The binder covered a broad surface of a bacterial Fe-S oxidoreductase, running from the target's N- and C-terminal helices across a hydrophobic patch to a group of loops rich in aromatic and charged side chains. It was an 86-residue minibinder with three helices and a C-terminal tail.

Target sequence: MSEAVKRVQELLKLPQYLCNMCGKCCKIATFKGGLSYEEIKKLAESTDEDPSQIEGAKDFLSIFAPYNSRKEAEEAGVGFIDRVLERFGKDSDVSFFYCKFIGENNSCLIHEDRPLLCRMYPIPHERTFYNPGCGFEEQGKKNWQEIENIIEDLRKKHQ

Starting binder sequence: SNIKELLRLAKQVLKEKDSSKLEEIKKILSKEYKKLLKEDEDDDDDDDEEKKKKLSESKKTQLEIIEVQIVILKQILKFSNIYIFN

Folding the sequences together gives this model.
Amino acid sequence: MSEAVKRVQELLKLPQYLCNMCGKCCKIATFKGGLSYEEIKKLAESTDEDPSQIEGAKDFLSIFAPYNSRKEAEEAGVGFIDRVLERFGKDSDVSFFYCKFIGENNSCLIHEDRPLLCRMYPIPHERTFYNPGCGFEEQGKKNWQEIENIIEDLRKKHQ
Amino acid sequence: SNIKELLRLAKQVLKEKDSSKLEEIKKILSKEYKKLLKEDEDDDDDDDEEKKKKLSESKKTQLEIIEVQIVILKQILKFSNIYIFN
């Protein structure tokens, strides 16, 4: 494995201590396509779908539970629901979820035993949207810039 | 020309927002990676050592470019099922 590959792998992981436990990503989550809880359960229990989608559904359900209504989600995550609805459309049937393990003061009740999904999120990328005050933002943007630099250097070196 | 296309795909990976298109790029890169690995297995009979060395270095370059792109794509696509706050 080349040094460039090893470095990119390192840069794609942000140290977990950067999390300041603001709780914003734990209070509002959606699944791909805006799927409802029942649809995600059906996908997780299926045997004839893409294995990666089945695993993703199982992982999501192990962490997240549905809000009882959109109103409940709006009360928990004021301002963040609007950003999600801009992506899907205001009249969309997007379902919203919360982390089952969020505790008082937005702390994570299972922080030391967090599943892989939580330990790998956020991934530094140009598309990554960091909420204001997110502890990952500064380092995440720096890591992505270095990844871009690595690719540009490979382009120059290998023409 | 294969390196030129791989570098074009690298630029696209950095900028592409559509996960369907990223999956397609990943499939293309995975196919090219397997193809290059098979070519290594078949090259043992070439007696031209200098030509063989130049081809091997070219293959190393292509493999390195593909591997970097696949690493990035795996991480992006692994979490494309979840929109937590973006």

All structures and binding outcomes here were computed, and none was measured.

In round 1, the N81F/F85T variant gained predicted binding strength over the starting design and became the current lead. In the binder's tail, Phe81 kept the backbone pairing with target Lys32 and reached Gly56, Phe60 and Leu117. Binder Thr85 retained only Tyr121 of the old ring's target partners, so better burial at 81 probably outweighed that loss.

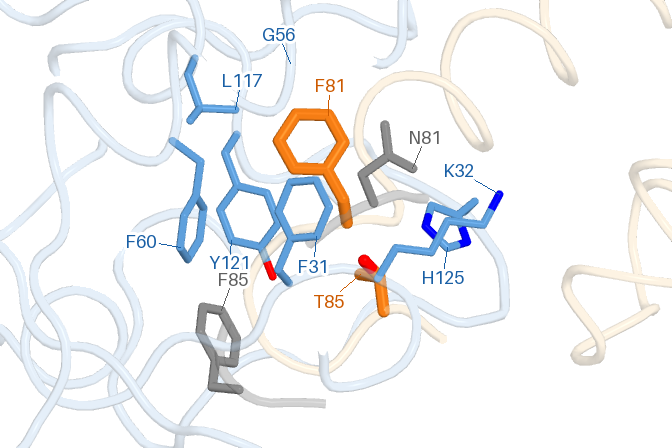
N81F/F85T near target Phe31, Phe60, Leu117 and Tyr121, with old side chains gray, new ones orange and target residues blue. Each close-up shows one of several predicted models, with close polar atoms joined by dashes; the text follows the consensus of the predictions, so the two can differ.

Given E64A/S80H in round 2, predicted binding dropped. On the binder's third helix, Ala64 touched target Leu154 but could not keep glutamate's hydrogen bond to Ser2, while binder His80 settled against target Lys32. The missing bond may have mattered, though the pose also shifted.

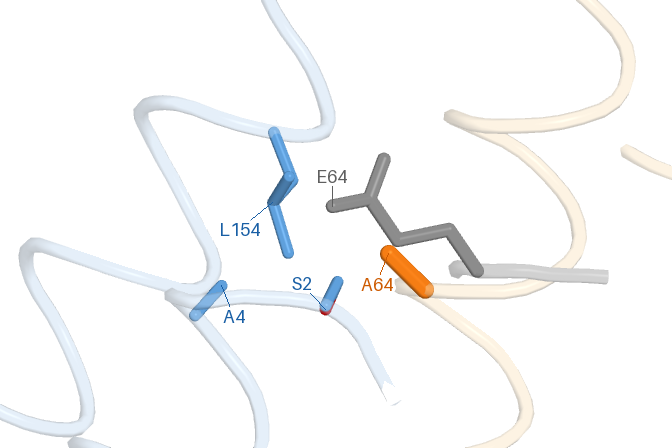
E64A beside target Ser2, Ala4 and Leu154.

The modeled complex in round 3 suggested that L22D/I72V loosened binding. Asp22, on the binder's second helix, formed a salt bridge with target Arg127. On its third helix, Ile72 had touched target Val8, Trp144 and Ile147, whereas the shorter valine reached only Trp144. The new charge pair apparently could not repay the thinner hydrophobic packing.

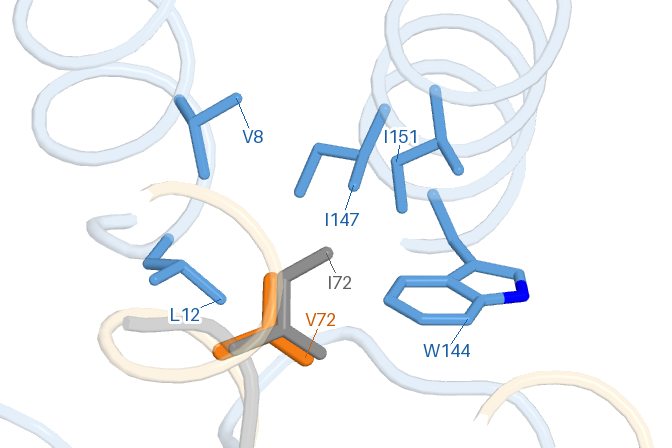
I72V among target Val8, Trp144 and Ile147.

With K78Y/I84N in round 4, the binder's predicted hold tightened, and both replacements were carried forward. Lys78, on the third helix, had lacked a stable partner. Tyrosine lay against target Glu55, Gly56, Leu116 and Leu117 and hydrogen-bonded to Asp59 and the Leu117 backbone. A buried ring with an anchored hydroxyl seemed the likelier source of the gain, since binder Asn84 gave up contact with target Val84 and Phe129.

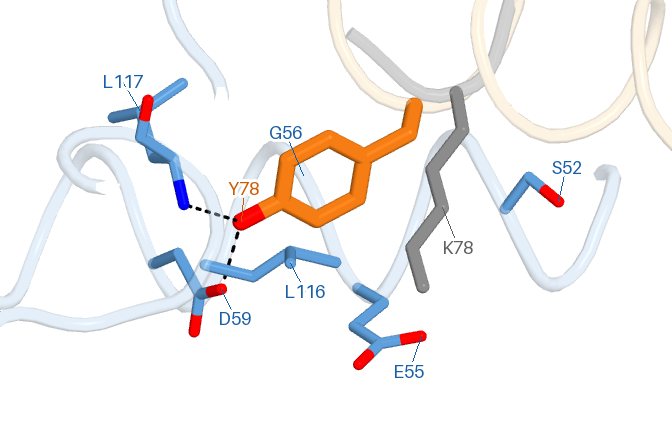
K78Y with target Glu55, Gly56, Asp59 and Leu117.

For the E23W/E67D/K74R/Y78D variant in round 5, the interface was predicted to bind far worse. Binder Asp78 lost the tyrosine's contacts and brought negative charge toward an acidic patch, a plausible main cause. Binder Trp23 also lost a hydrogen bond to target Gln53, and the pose moved. Contacts at binder positions 67 and 74 changed little.

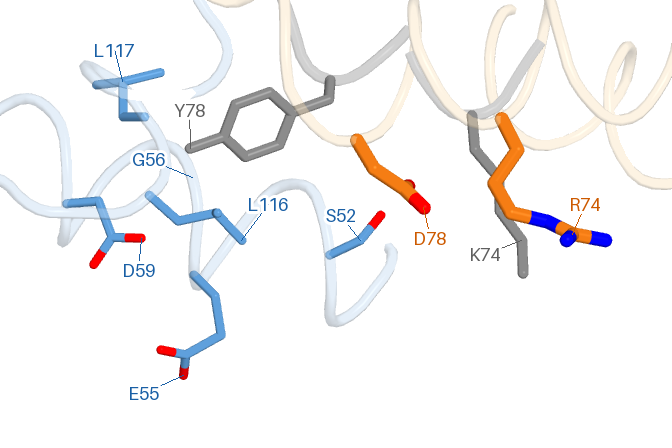
Y78D and K74R near target Ser52, Glu55 and Asp59.

In round 6, the K26E/I76Y/S80D/Y83V variant lost a great deal of predicted strength against the current lead. Reversing the charge at binder position 26, on the second helix, removed a salt bridge to target Asp50 and a hydrogen bond to Ser52. That may have outweighed the new links from binder Tyr76, Asp80 and Val83 to target Arg127, Arg87 and Phe80, respectively.

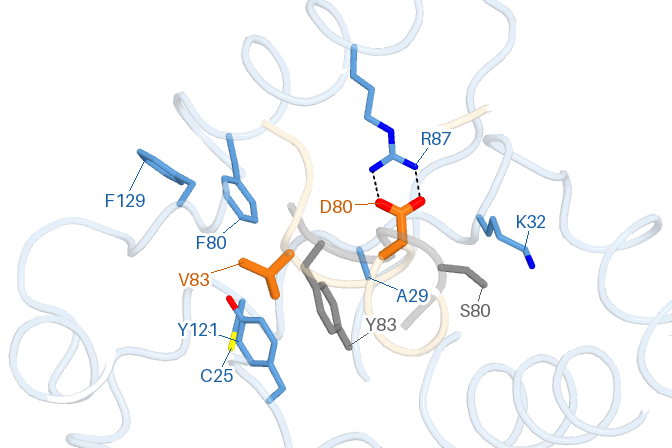
Y83V and S80D with target Lys32, Phe80, Arg87 and Tyr121.

Given E16D/F79M in round 7, computed binding dropped. Binder residue 16 only grazed the target in either form. At the end of the third helix, Met79 kept target Leu117, Met120 and Tyr121 but lost Ile123, suggesting that a broad, rigid ring filled this hydrophobic patch better than a flexible chain.

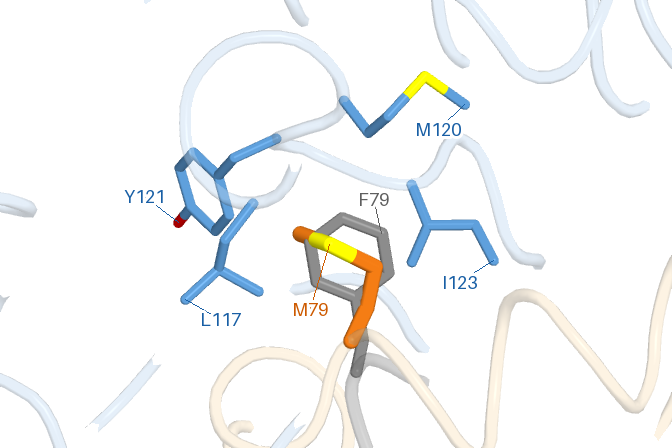
F79M against target Leu117, Met120, Tyr121 and Ile123.

Modeling in round 8 suggested that E64D/V68P loosened binding. The binder's shorter Asp64 no longer bonded to target Ser2, and its Pro68 kept target Val5 but lost Ala4. Proline also lacks the backbone hydrogen that a helix uses, so it may have strained the third helix.

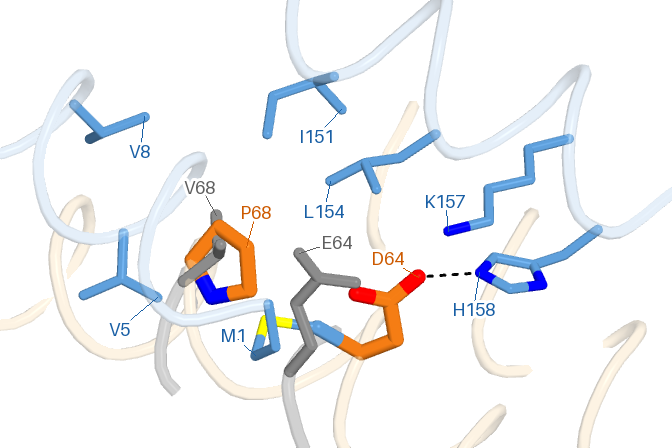
V68P and E64D near target Val5, Leu154 and His158.

With L14A/K17D/I76H/N86S in round 9, the predicted hold loosened. Leu14, on the binder's first helix, had rested on target Trp144, Glu148 and Ile151, and of these alanine kept only Trp144. Binder Asp17 gained a salt bridge to target Arg87, binder His76 bonded to target His125, and binder Ser86 met target Phe129. These additions seemingly did not replace leucine's packing.

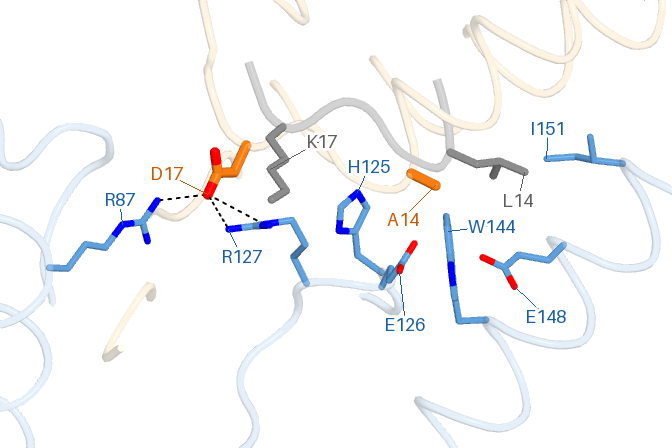
L14A and K17D with target Arg87, Arg127, Trp144 and Ile151.

For the E16Q/Y78Q variant in round 10, the modeled interface bound far worse. Neither glutamine found a lasting partner. Because binder Glu16 had hardly engaged the target, the loss pointed to binder Tyr78, whose packing and hydrogen bonds a flexible polar side chain did not reproduce.

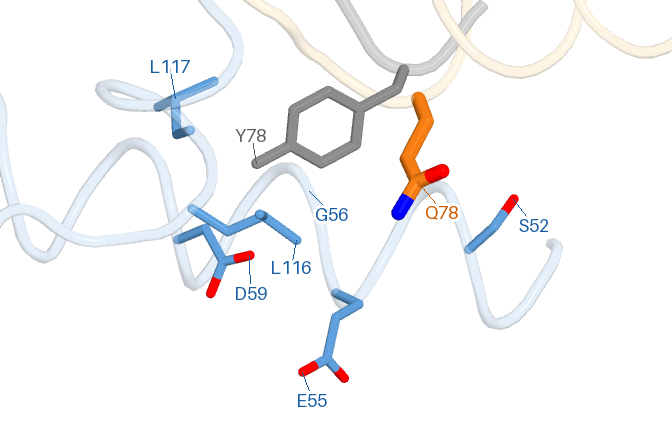
Y78Q beside target Gly56, Asp59 and Leu117.

In round 11, the E23M/L77I variant roughly kept the predicted strength of the current lead and was not adopted. Binder Met23 escaped the like charge of target Glu49 but gave up the hydrogen bond to Gln53, while binder Ile77 added contact with target Asp50 and Ser52. Gains and losses may have cancelled.

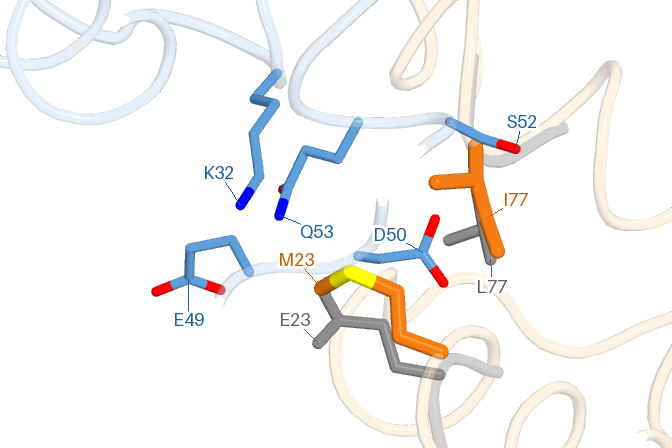
E23M/L77I near target Glu49, Asp50, Ser52 and Gln53.

Given K26L/V68T in round 12, predicted binding dropped steeply. Binder Leu26 lost lysine's links to target Asp50 and Ser52. Binder Thr68 traded target Ala4 and Val5 for Val8, bringing a hydroxyl to a nonpolar surface. Either replacement could have been costly, and the binder also changed its seating.

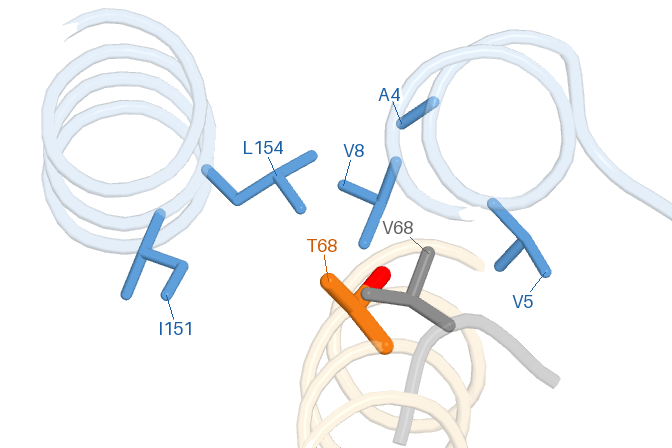
V68T among target Ala4, Val5 and Val8.

The modeled complex in round 13 suggested that Q75M/Y83M left binding essentially unchanged, so the current lead stayed. Binder Met75 extended from target Leu12 to Met120 and Ile123, and binder Met83 added target Ala29 while keeping Tyr121. The contacts did not explain why this extra packing brought no benefit.

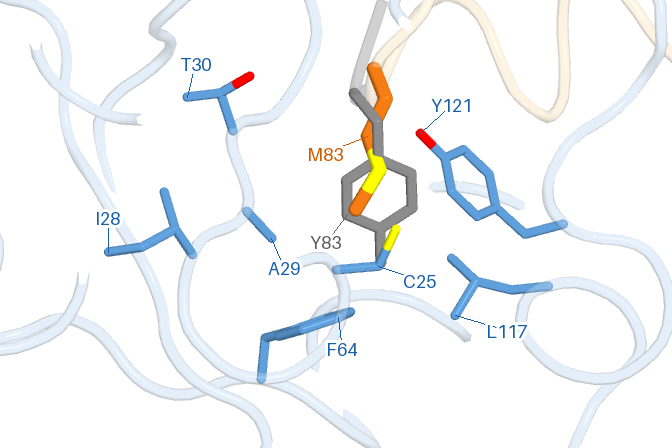
Y83M with target Ala29, Thr30 and Tyr121.

With L7I/I76S/Y83I/N84L in round 14, the predicted hold loosened greatly. Binder Ile7 lost target Leu154 and Arg155, binder Ser76 only brushed target His125, and binder Ile83 left target Tyr121. The binder's Leu84 found target Thr30, Val84, Phe88 and Phe129, apparently too little to offset such widespread losses.

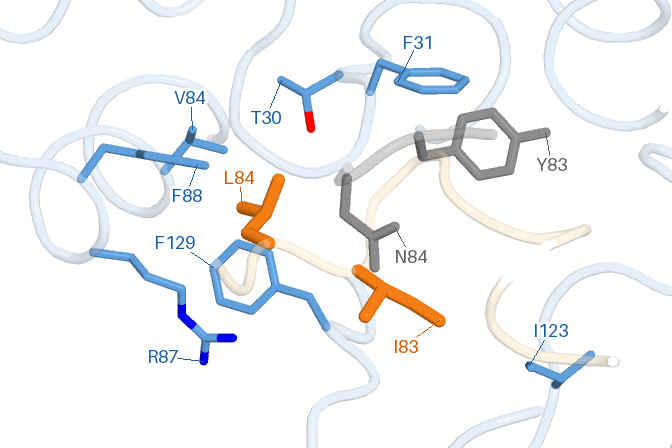
N84L and Y83I near target Thr30, Val84, Phe88 and Phe129, with the old binder laid onto the new pose.

For the Y78F/Y83I variant in round 15, the interface was predicted to bind far worse. Without the hydroxyl, binder Phe78 lost the hydrogen bonds to target Asp59 and the Leu117 backbone, and touched only Leu117. Binder Ile83 kept target Tyr121 and added Phe64. This implicated the hydroxyl, although a cost from branched isoleucine in the tail could not be excluded.

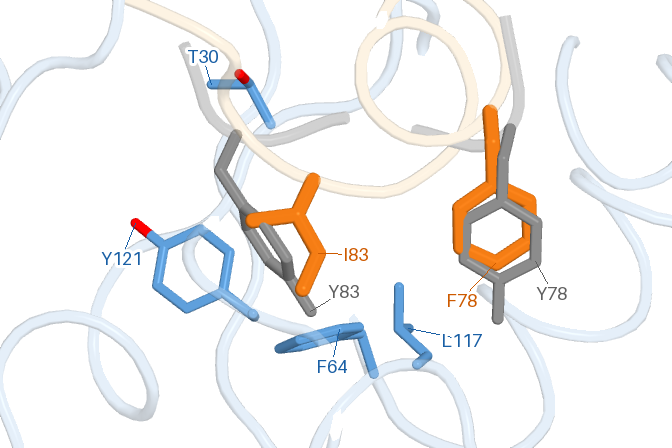
Y83I and Y78F near target Phe64, Leu117 and Tyr121, with the old binder laid onto the new pose.

In round 16, the K15H/T61I/Y83N/N86D variant gained predicted strength over the current lead and replaced it. Where binder Tyr83 had simply leaned on target Tyr121, asparagine's small amide hydrogen-bonded to the backbone of target Ile28 and Thr30, and its own backbone paired with Phe129. Binder His15 bonded to target Glu126, which lysine had not engaged, and the backbone of binder Asp86 bonded to target Arg87. Binder Ile61 stayed on target His158. The richer polar network probably helped, but no single replacement could be credited.

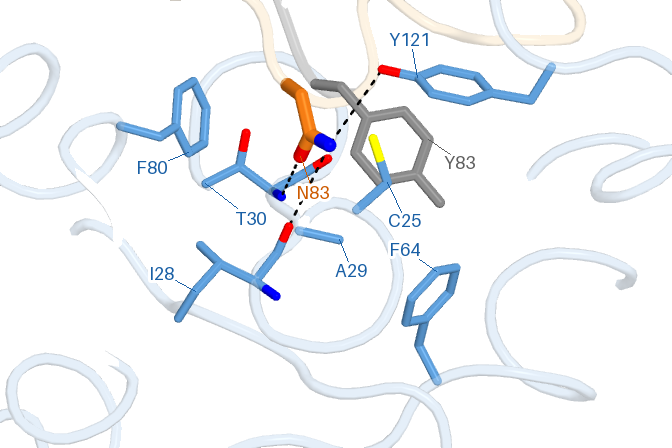
Y83N with target Ile28, Ala29, Thr30 and Phe80.

Given I3Y/E64T/V71A/Q75R in round 17, computed binding fell sharply. Binder Thr64 lost the hydrogen bond to target Ser2, and binder Ala71 largely withdrew from target Gln9. The binder's Tyr3 and Arg75 gained hydrogen bonds to the target backbone, but arginine also placed a charge beside target Leu12, Met120 and Ile123, where shedding its water may have been costly.

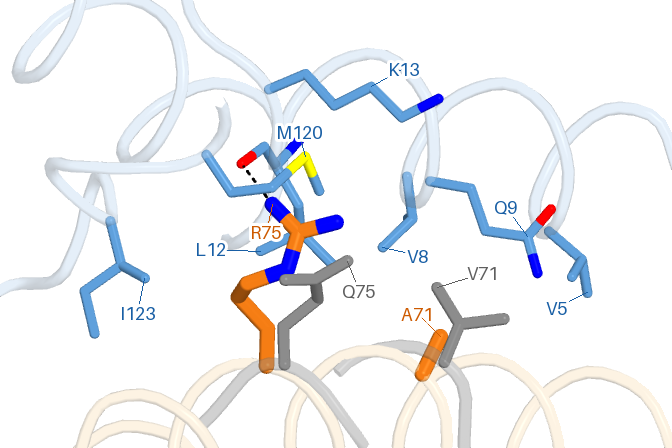
Q75R and V71A near target Gln9, Leu12, Met120 and Ile123.

The best design overall came from round 16 and carried K15H/T61I/K78Y/N81F/Y83N/I84N/F85T/N86D. It was predicted to bind far better than the start, with a confidently modeled interface.

Final binder sequence: SNIKELLRLAKQVLHEKDSSKLEEIKKILSKEYKKLLKEDEDDDDDDDEEKKKKLSESKKIQLEIIEVQIVILKQILYFSFINNTD

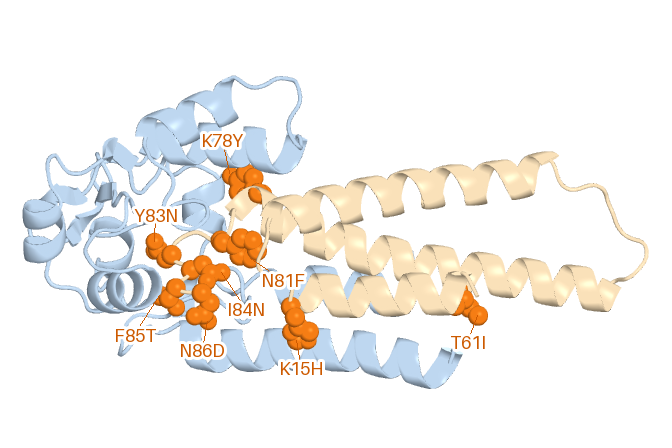
The whole final complex, with the target pale blue, the binder pale orange and side chains that differ from the start as orange spheres.

The predictions most clearly favored tyrosine at binder position 78, its ring against target Gly56 and Leu117 and its hydroxyl at Asp59. They also favored full-sized hydrophobic side chains at binder Leu14, Val68 and Ile72, facing the target's terminal helices, and at binder Phe79, on the patch around target Met120. The preferred polar anchors were binder Lys26 at target Asp50 and binder Glu64 at target Ser2. In the tail, the best design paired binder Asn83 with the target backbone and buried binder Ile82 against target Phe31 and Phe60, while binder Phe81 no longer made steady contact.

The predictions argued against removing the ring or hydroxyl at binder position 78, losing the positive charge at 26, shortening 14, 64, 71 or 72, and placing proline or threonine at 68, arginine at 75, or valine or isoleucine at 83. Every round combined replacements, so each of these preferences remained an inference.